# Designing a minibinder for a Halorubrum protein

The target is the halobacterial output domain-containing protein from Halorubrum.

Target sequence: MDTQNTPDETAPVYKVDLNEANDRSTSQIVVESIADLTDREPEDLEPLWDYVDPEALNSFVAHAADASTPCRLAFRYQGYTVEIVENRWLRLVPDGDGSSSTNA

Starting binder sequence: SPKYVRVMPVEEAIEEFKKKNVPIKVELGGKTLTGILKIPDPKVKENLLRNPNIEIEFTFKAKDEKGKEVILRLRIITEDGEAKIIIEQIN

Co-folded model of the target and the binder:
């Protein structure tokens, strides 16, 4: 009996097109998305301020599209690597040293 | 691949990178590479560097001693009040 039929080709990555987030700042999306991914309320997470200046994060996103110099931002927060790429994608990548065996 | 690495207090990195045009001259792999890093919004960059444990990466054009164009990656990584600046050629 095969205990393994298909290897995972990709780790789960949560991705958001920030140009389509009309009513939320990037800092709000980060906190709310991680709260949702971890089944927690946003107020139960560590304050984002302890890891990155939220106004600076939001300003980085607002100015990234027209940069003549490609740039990328990354920081760690609540067990995720948060990445902002110049094409306005927010990526949340689990930091896991994951023993994430989901065989239950 | 050879890397150029400098470590300095964050406040020195902020001072060095708070302007729109940052001249870069580094020796890598036995050659001198020279370019200008253009920073679109230096004020935003300064504010980001004041946070611990953040990484900011730039990719920009430079030239070797013969005028041949090369591509550099510059990373600024902060940790506990220190900034590490890493430059490498990526092409």
């Amino acid at each position: 009996m095969d205990t393994q039929n298909t290897p995972d080709e990709t780790a789960p990555v949560y991705k958001v097109d920030l140009n389509e987030a009309n009513d939320r700042s990037t800092s709000q999306i980060v906190v709310e998305s991680i709260a949702d991914l971890t089944d927690r309320e946003p107020e139960d997470l560590e304050p984002l301020w302890d890891y990155v200046d939220p106004e600076a994060l939001n300003s980085f996103v607002a100015h990234a599209a027209d940069a003549s110099t490609p740039c990328r931002l990354a920081f760690r927060y609540q067990g995720y690597t948060v990445e902002i790429v110049e094409n306005r994608w927010l990526r949340l990548v689990p930091d896991g040293d994951g023993s994430s065996s989901t065989n239950a | 691949s050879p890397k150029y690495v400098r470590v300095m207090p964050v406040e020195e990195a902020i001072e060095e990178f708070k302007k729109k045009n940052v001249p870069i001259k580094v020796e890598l792999g036995g050659k001198t590479l020279t370019g200008i890093l253009k920073i679109p919004d230096p004020k935003v960059k300064e504010n980001l560097l004041r946070n611990p444990n953040i990484e900011i990466e730039f990719t920009f054009k430079a030239k070797d001693e013969k005028g041949k164009e090369v591509i550099l990656r510059l990373r600024i990584i902060t940790e506990d009040g220190e900034a590490k600046i890493i430059i490498e050629q990526i092409n």

All structures and effects described here come from computation, and none has been measured in an experiment.

## Step 1. Leu48Ala and Asn51Leu

Problem: The starting binder is the first parent, the design to beat. How does it respond to Leu48Ala in its second helix and Asn51Leu in the following loop?

Solution: Computed binding goes down sharply. In the parent, Leu48 rests against target Ala56, Phe60 and Leu73, while Asn51 touches target Val52 and hydrogen bonds to the backbone of target Asp53. The variant cannot be placed reliably. Alanine probably leaves the hydrophobic patch underfilled, and leucine's side chain cannot form the hydrogen bond, so either change could be responsible.

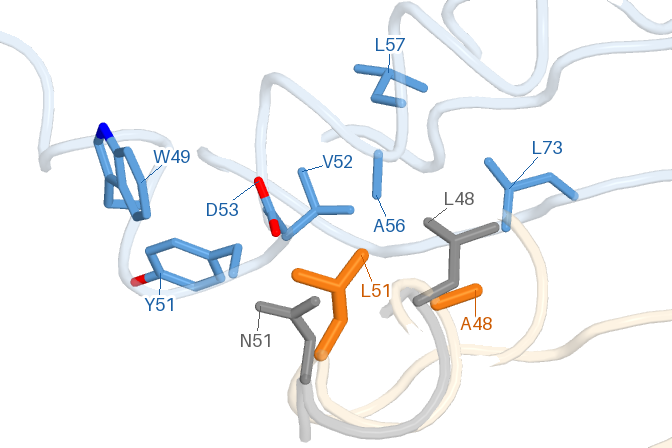
Leu48Ala and Asn51Leu laid onto the parent's pose, with old side chains gray, new ones orange and target residues, including Val52, Asp53, Ala56 and Leu73, blue. Only one of the repeated predictions is pictured each time, with dashes for its possible hydrogen bonds; the text counts only contacts that most of the models share.

## Step 2. Asn51Leu and Glu57Asp

Problem: What if Asn51Leu comes instead with Glu57Asp, in the binder's fourth strand?

Solution: The pair is predicted to be damaging. The parent's Glu57 pairs with target Arg72, backbone to backbone. Aspartate is less suited to strands and may weaken that pairing, while Asn51Leu again removes a hydrogen-bonding group. No dependable pose emerges to check either idea.

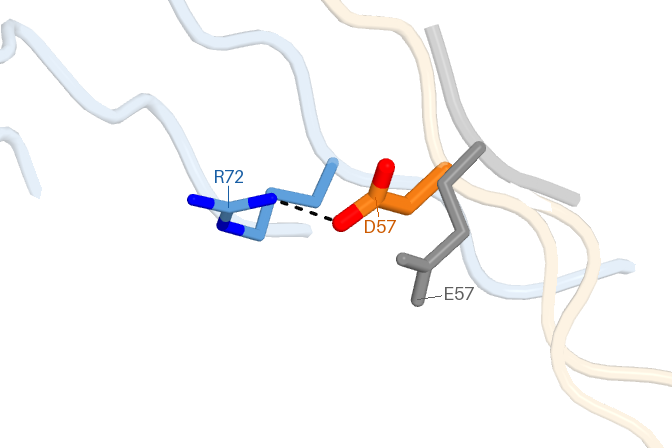
Glu57Asp beside target Arg72.

## Step 3. Leu37His and Glu55Asn

Problem: What follows from Leu37His in the binder's third strand and Glu55Asn in its fourth?

Solution: Computed binding stays about level, and the parent is kept. Leu37 only grazes target Thr69, and histidine finds no lasting partner. Asn55 gives up the salt bridge to target Arg72 but retains the backbone hydrogen bond to target Ala74, which suggests that the charge pair is dispensable.

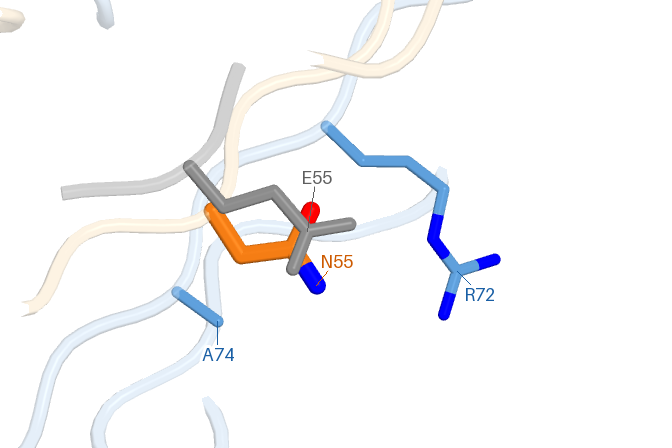
Glu55Asn with target Arg72 and Ala74.

## Step 4. Ile56Asp and Phe58Asn

Problem: How do Ile56Asp and Phe58Asn, both in the fourth strand, affect the binder?

Solution: The predicted effect is negative. In the parent, Ile56 lightly touches target Arg72 and Leu73, and Phe58 lies against target Thr69 and Cys71. The variant's placement is uncertain, but two polar side chains are probably costly to bury where hydrophobic ones sat.

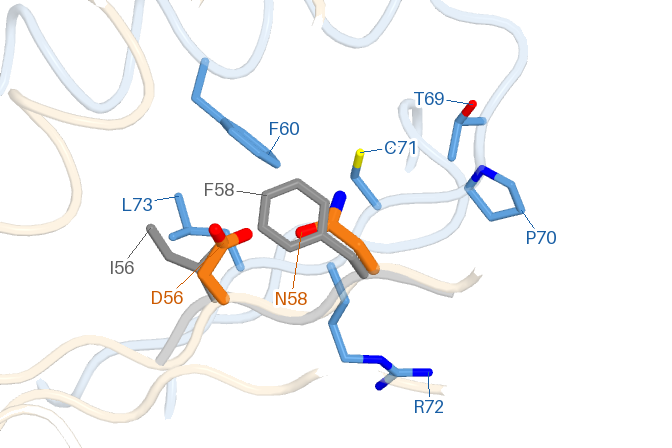
Ile56Asp and Phe58Asn near target Phe60, Thr69, Cys71 and Leu73.

## Step 5. Leu48Phe and Phe60Leu

Problem: What happens with Leu48Phe in the binder's second helix and Phe60Leu in its fourth strand?

Solution: The result is a large predicted loss, with no trustworthy pose. The binder's Phe60 has no steady contact with the target, though it may support the binder's own fold. At position 48, a rigid ring may fit poorly against target Ala56, Phe60 and Leu73. The two effects cannot be separated.

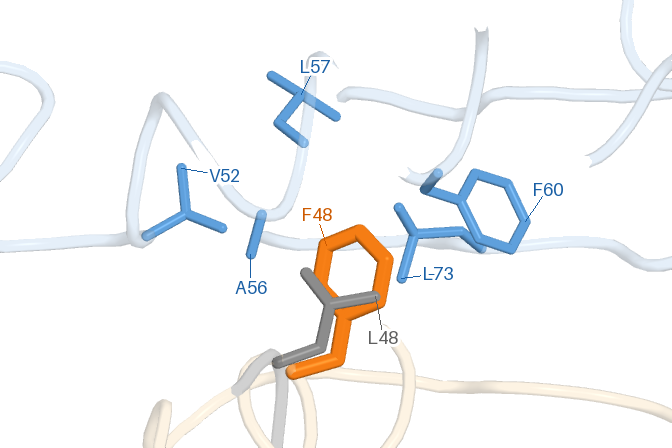
Leu48Phe facing target Ala56, Leu57, Phe60 and Leu73.

## Step 6. Thr59Ile

Problem: Does Thr59Ile, in the binder's fourth strand, make a difference?

Solution: It is predicted to be tolerated, without displacing the parent. Both residues hydrogen bond to target Pro70 through the backbone, and both have the beta-branched shape that suits a strand. Elsewhere, binder Lys45 meets target Phe60 and binder Glu55 loses its salt bridge, with little net effect.

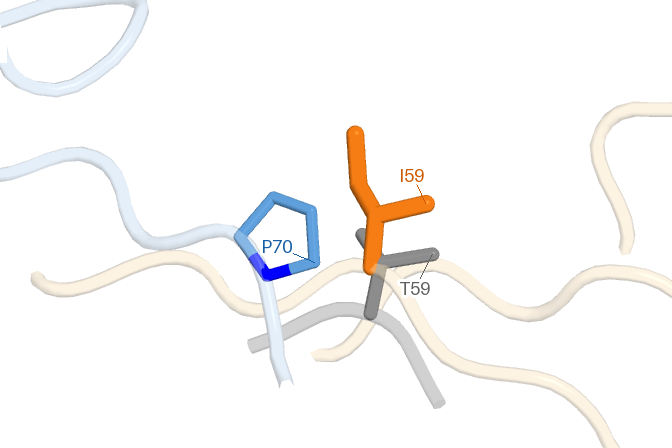
Thr59Ile next to target Pro70.

## Step 7. Pro40Ala and Glu57Phe

Problem: How does the binder fare with Pro40Ala in a loop and Glu57Phe in the fourth strand?

Solution: Computed binding goes down. The parent's Pro40 leans on target Ala67, and its Glu57 pairs with the backbone of target Arg72. Losing proline may loosen the loop, and phenylalanine forfeits a negative charge near the arginine. With the variant's pose unresolved, both explanations are tentative.

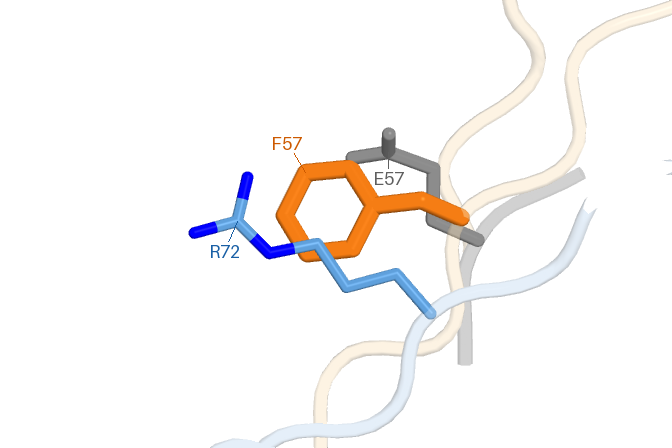
Glu57Phe beside target Arg72.

## Step 8. Leu37Met

Problem: What does Leu37Met do in the binder's third strand?

Solution: The predicted effect is neutral, so the parent stays. Leucine's faint contact with target Thr69 disappears, and methionine makes no steady one of its own. As the histidine variant also suggests, this position seems peripheral.

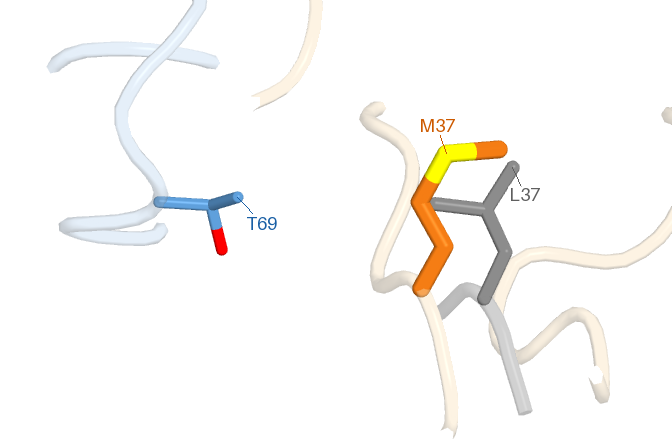
Leu37Met near target Thr69.

## Step 9. Glu55Asp and Phe58His

Problem: What comes of combining Glu55Asp and Phe58His in the binder's fourth strand?

Solution: This is a predicted gain, and the variant becomes the parent. Asp55 loses the salt bridge to target Arg72 but settles against target Ala74, keeping their backbone hydrogen bond. His58 touches target Cys71 but not Thr69, which also loses its hydrogen bond from binder Lys38. These contacts do not readily explain the gain, and neither change can be credited alone.

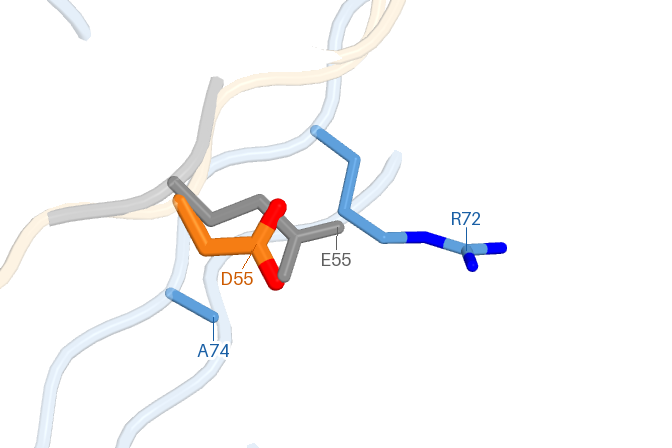
Glu55Asp with target Arg72 and Ala74.

## Step 10. Asn51Tyr

Problem: How does Asn51Tyr, in the loop after the binder's second helix, compare with this parent?

Solution: Computed binding goes up greatly, and the change is carried forward. Asparagine touches target Val52 and Asp53 and hydrogen bonds to the latter's backbone. Tyrosine lies along target Trp49, Asp50, Tyr51, Val52 and Asp53, bonding instead to the backbone of Trp49. A broad ring with a polar tip appears to suit this stretch, outweighing binder Ile54's lost contacts with target Leu73 and Phe75.

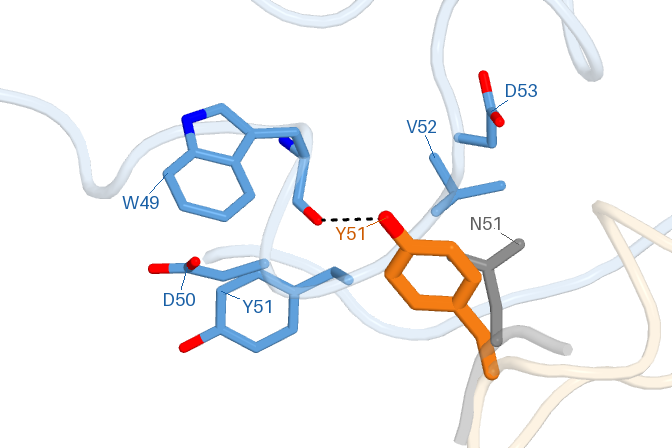
Asn51Tyr along the target segment from Trp49 to Asp53.

## Step 11. Tyr51Val

Problem: What is the effect of Tyr51Val at the same binder position?

Solution: It is predicted to be severely damaging. Valine reaches only the target's Tyr51 and Val52, and the hydrogen bond to target Trp49 is gone. Binder Ile54 regains target Leu73, but that apparently cannot make up for the missing ring and hydroxyl.

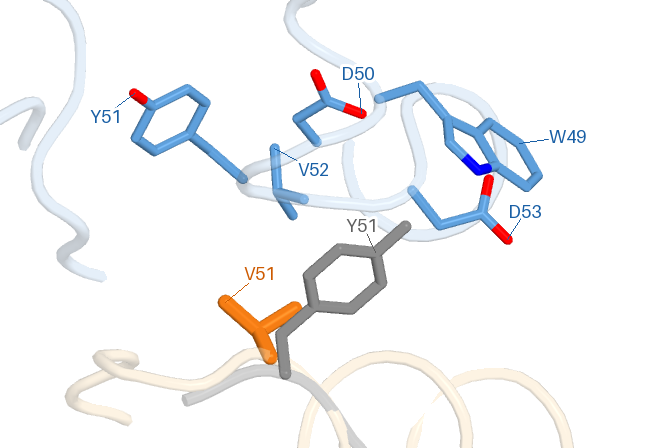
Tyr51Val against target residues Trp49 through Asp53.

## Step 12. Leu48Val and Thr59His

Problem: Where do Leu48Val in the second helix and Thr59His in the fourth strand leave the binder?

Solution: The predicted effect is strongly negative. The shorter Val48 loses target Phe60 and only skims target Ala56 and Leu73. His59 touches target Cys71 in place of the backbone bond to target Pro70, and neighboring contacts shift as if the strand had slipped. Both changes may contribute, though every variant so far that replaces Leu48 shows a large predicted loss.

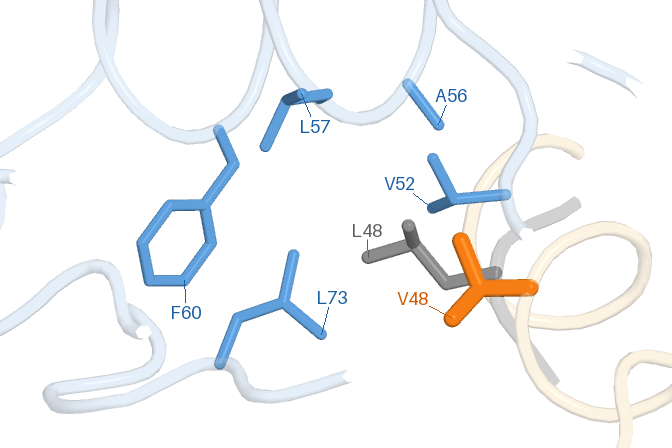
Leu48Val facing target Ala56, Leu57, Phe60 and Leu73.

## Step 13. His58Trp

Problem: How does the binder's fourth strand respond to His58Trp?

Solution: A predicted loss follows. Tryptophan keeps histidine's contact with target Cys71 and adds target Thr69, so the contacts alone do not explain it. The earlier phenylalanine also reaches Thr69, and one possible reading is that a larger ring crowds this spot.

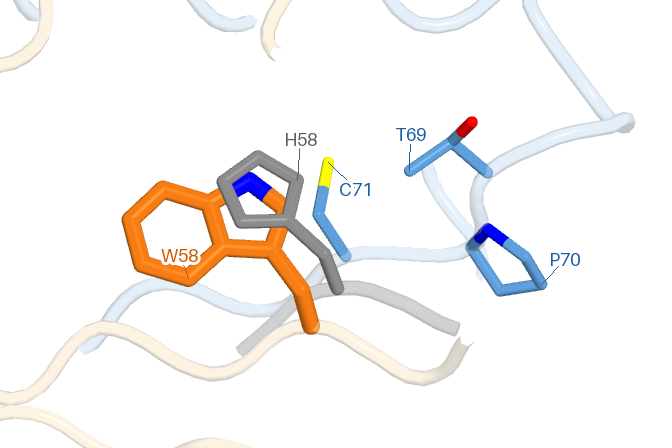
His58Trp beside target Thr69, Pro70 and Cys71.

## Step 14. Val44Ala and Asp55Tyr

Problem: What happens when Val44Ala in the binder's second helix accompanies Asp55Tyr in its fourth strand?

Solution: The pair is predicted to be advantageous, and both changes join the parent. Ala44 keeps valine's contacts with target Ala56, Ser59 and Phe60. Its small size may let the nearby loop approach, since binder Pro40 now meets target Ala64 and Ala67, and binder Asp41 hydrogen bonds to target Ser59. Tyr55 keeps target Ala74 and adds packing against target Arg72, while binder His58 leaves target Cys71. Either change could account for the gain.

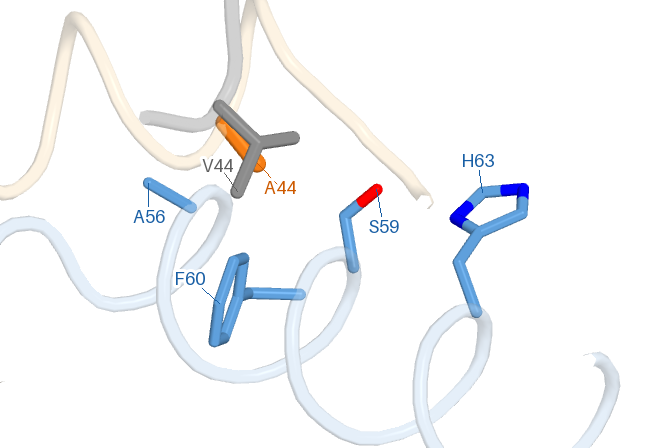
Val44Ala opposite target Ala56, Ser59, Phe60 and His63.

## Step 15. Asp41Pro and Tyr55Gln

Problem: What do Asp41Pro, in the loop before the binder's second helix, and Tyr55Gln in its fourth strand do together?

Solution: Computed binding goes down. Asp41 hydrogen bonds to target Ser59 and His63 and touches target Phe60, whereas proline merely rests on His63. Neighboring binder Pro40 also loses target Ala64 and Ala67. Gln55 retains the backbone bond to target Ala74 without tyrosine's packing, so both sites may share the cost.

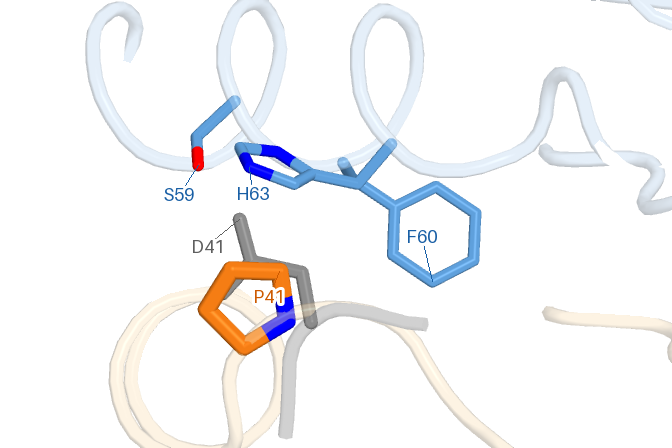
Asp41Pro with target Ser59, Phe60 and His63.

## Step 16. Ala44Gln and Ile56Trp

Problem: How does the binder take Ala44Gln in its second helix with Ile56Trp in its fourth strand?

Solution: The predicted effect is negative. Gln44 reaches the target's Glu55 and hydrogen bonds to the backbone of target Ala56, but loses target Phe60. Trp56 touches target Phe60 and Leu73, just as isoleucine does. Binder Pro40 and Asp41 both lose packing, which suggests that one or both bulkier residues prop the loop away from the target helix.

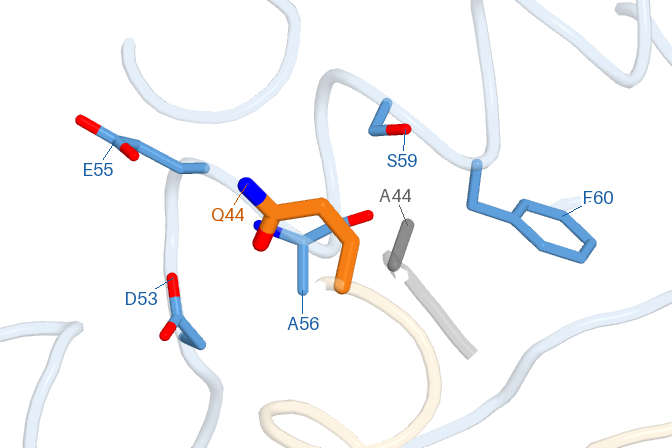
Ala44Gln near target Glu55, Ala56, Ser59 and Phe60.

## Step 17. Thr59Ile

Problem: What does Thr59Ile do in the fourth strand of the current parent?

Solution: Computed binding is essentially unchanged, and threonine is kept. The hydrogen bond to target Pro70 persists, as expected for a backbone interaction when the new side chain still suits a strand.

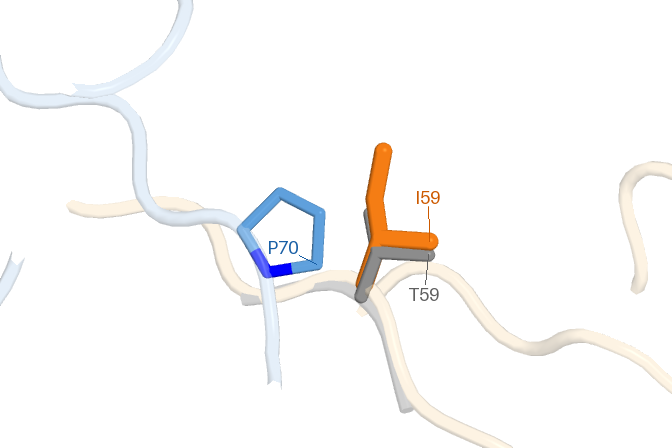
Thr59Ile beside target Pro70.

## Step 18. Asn47Lys and Tyr55Glu

Problem: What results from Asn47Lys in the binder's second helix and Tyr55Glu in its fourth strand?

Solution: The pair is predicted to be tolerated, and the parent stands. Asn47 brushes target Asp53 and Ala56, while lysine sits more firmly on Ala56. Glu55 trades tyrosine's packing for a salt bridge with target Arg72 and keeps the backbone bond to target Ala74. Position 55 may accept either chemistry, or the two changes may offset each other.

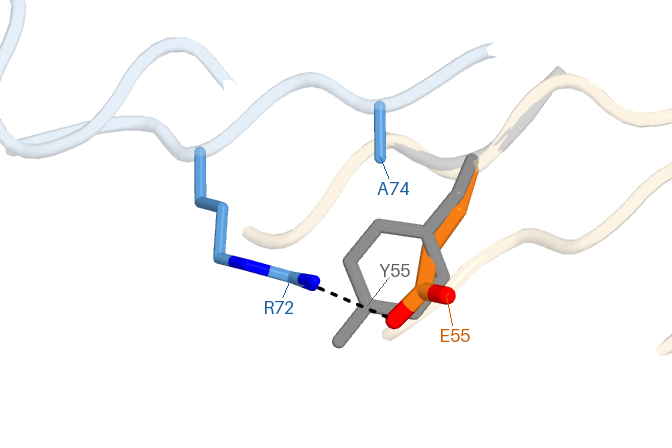
Tyr55Glu with target Arg72 and Ala74.

## Step 19. Tyr51Leu

Problem: How does Tyr51Leu fare in the loop after the binder's second helix?

Solution: It brings a large predicted loss. Leucine touches only target Val52, giving up the rest of that segment and the hydrogen bond to target Trp49. Binder Leu48 also loses target Leu57 and Leu73. As with valine, hydrophobic character alone seems insufficient here.

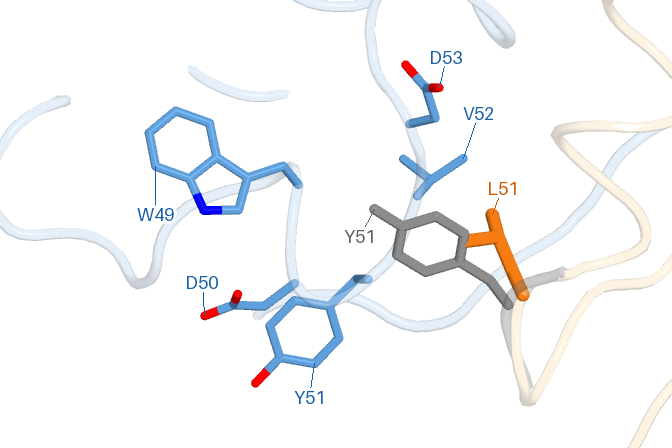
Tyr51Leu along target residues Trp49 through Asp53.

## The resulting design

The best design is the variant from step 14, whose predicted binding is far better than the starting binder's. Relative to the start, it carries Val44Ala, Asn51Tyr, Glu55Tyr and Phe58His.

Final binder sequence: SPKYVRVMPVEEAIEEFKKKNVPIKVELGGKTLTGILKIPDPKAKENLLRYPNIYIEHTFKAKDEKGKEVILRLRIITEDGEAKIIIEQIN

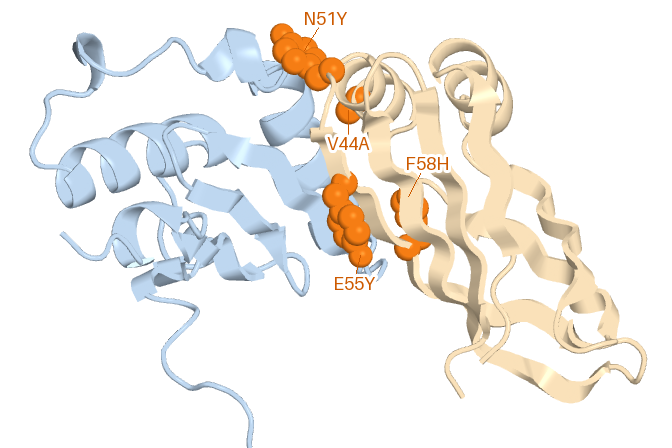
The final complex, with the target pale blue, the binder pale orange and the side chains that differ from the start as orange spheres.

## What this target wants from a binder

The predictions most clearly favor tyrosine at binder position 51, where it covers the target from Trp49 to Asp53 and hydrogen bonds to the backbone. Asparagine, valine and leucine all fall far short in single changes. The predictions also favor leucine at 48, against target Ala56, Leu57, Phe60 and Leu73, although its replacements all come paired with other changes.

Along the target helix from Ala56 to Ala67, the favored arrangement is a close fit of binder Pro40, a hydrogen-bonding Asp41 and a small residue at 44. This too rests on paired changes.

The binder's fourth strand pairs through its backbone at positions 55, 57 and 59 with target Ala74, Arg72 and Pro70, while binder Ile56 supplies a medium-sized hydrophobic contact with target Phe60 and Leu73. Position 55 accepts several side chains and needs no salt bridge, position 59 takes threonine or isoleucine, and position 58 does better with histidine than with tryptophan.

The predictions disfavor variants that shorten binder Tyr51, resize Leu48, add bulk at 44 and 56, or put small polar residues at both 56 and 58.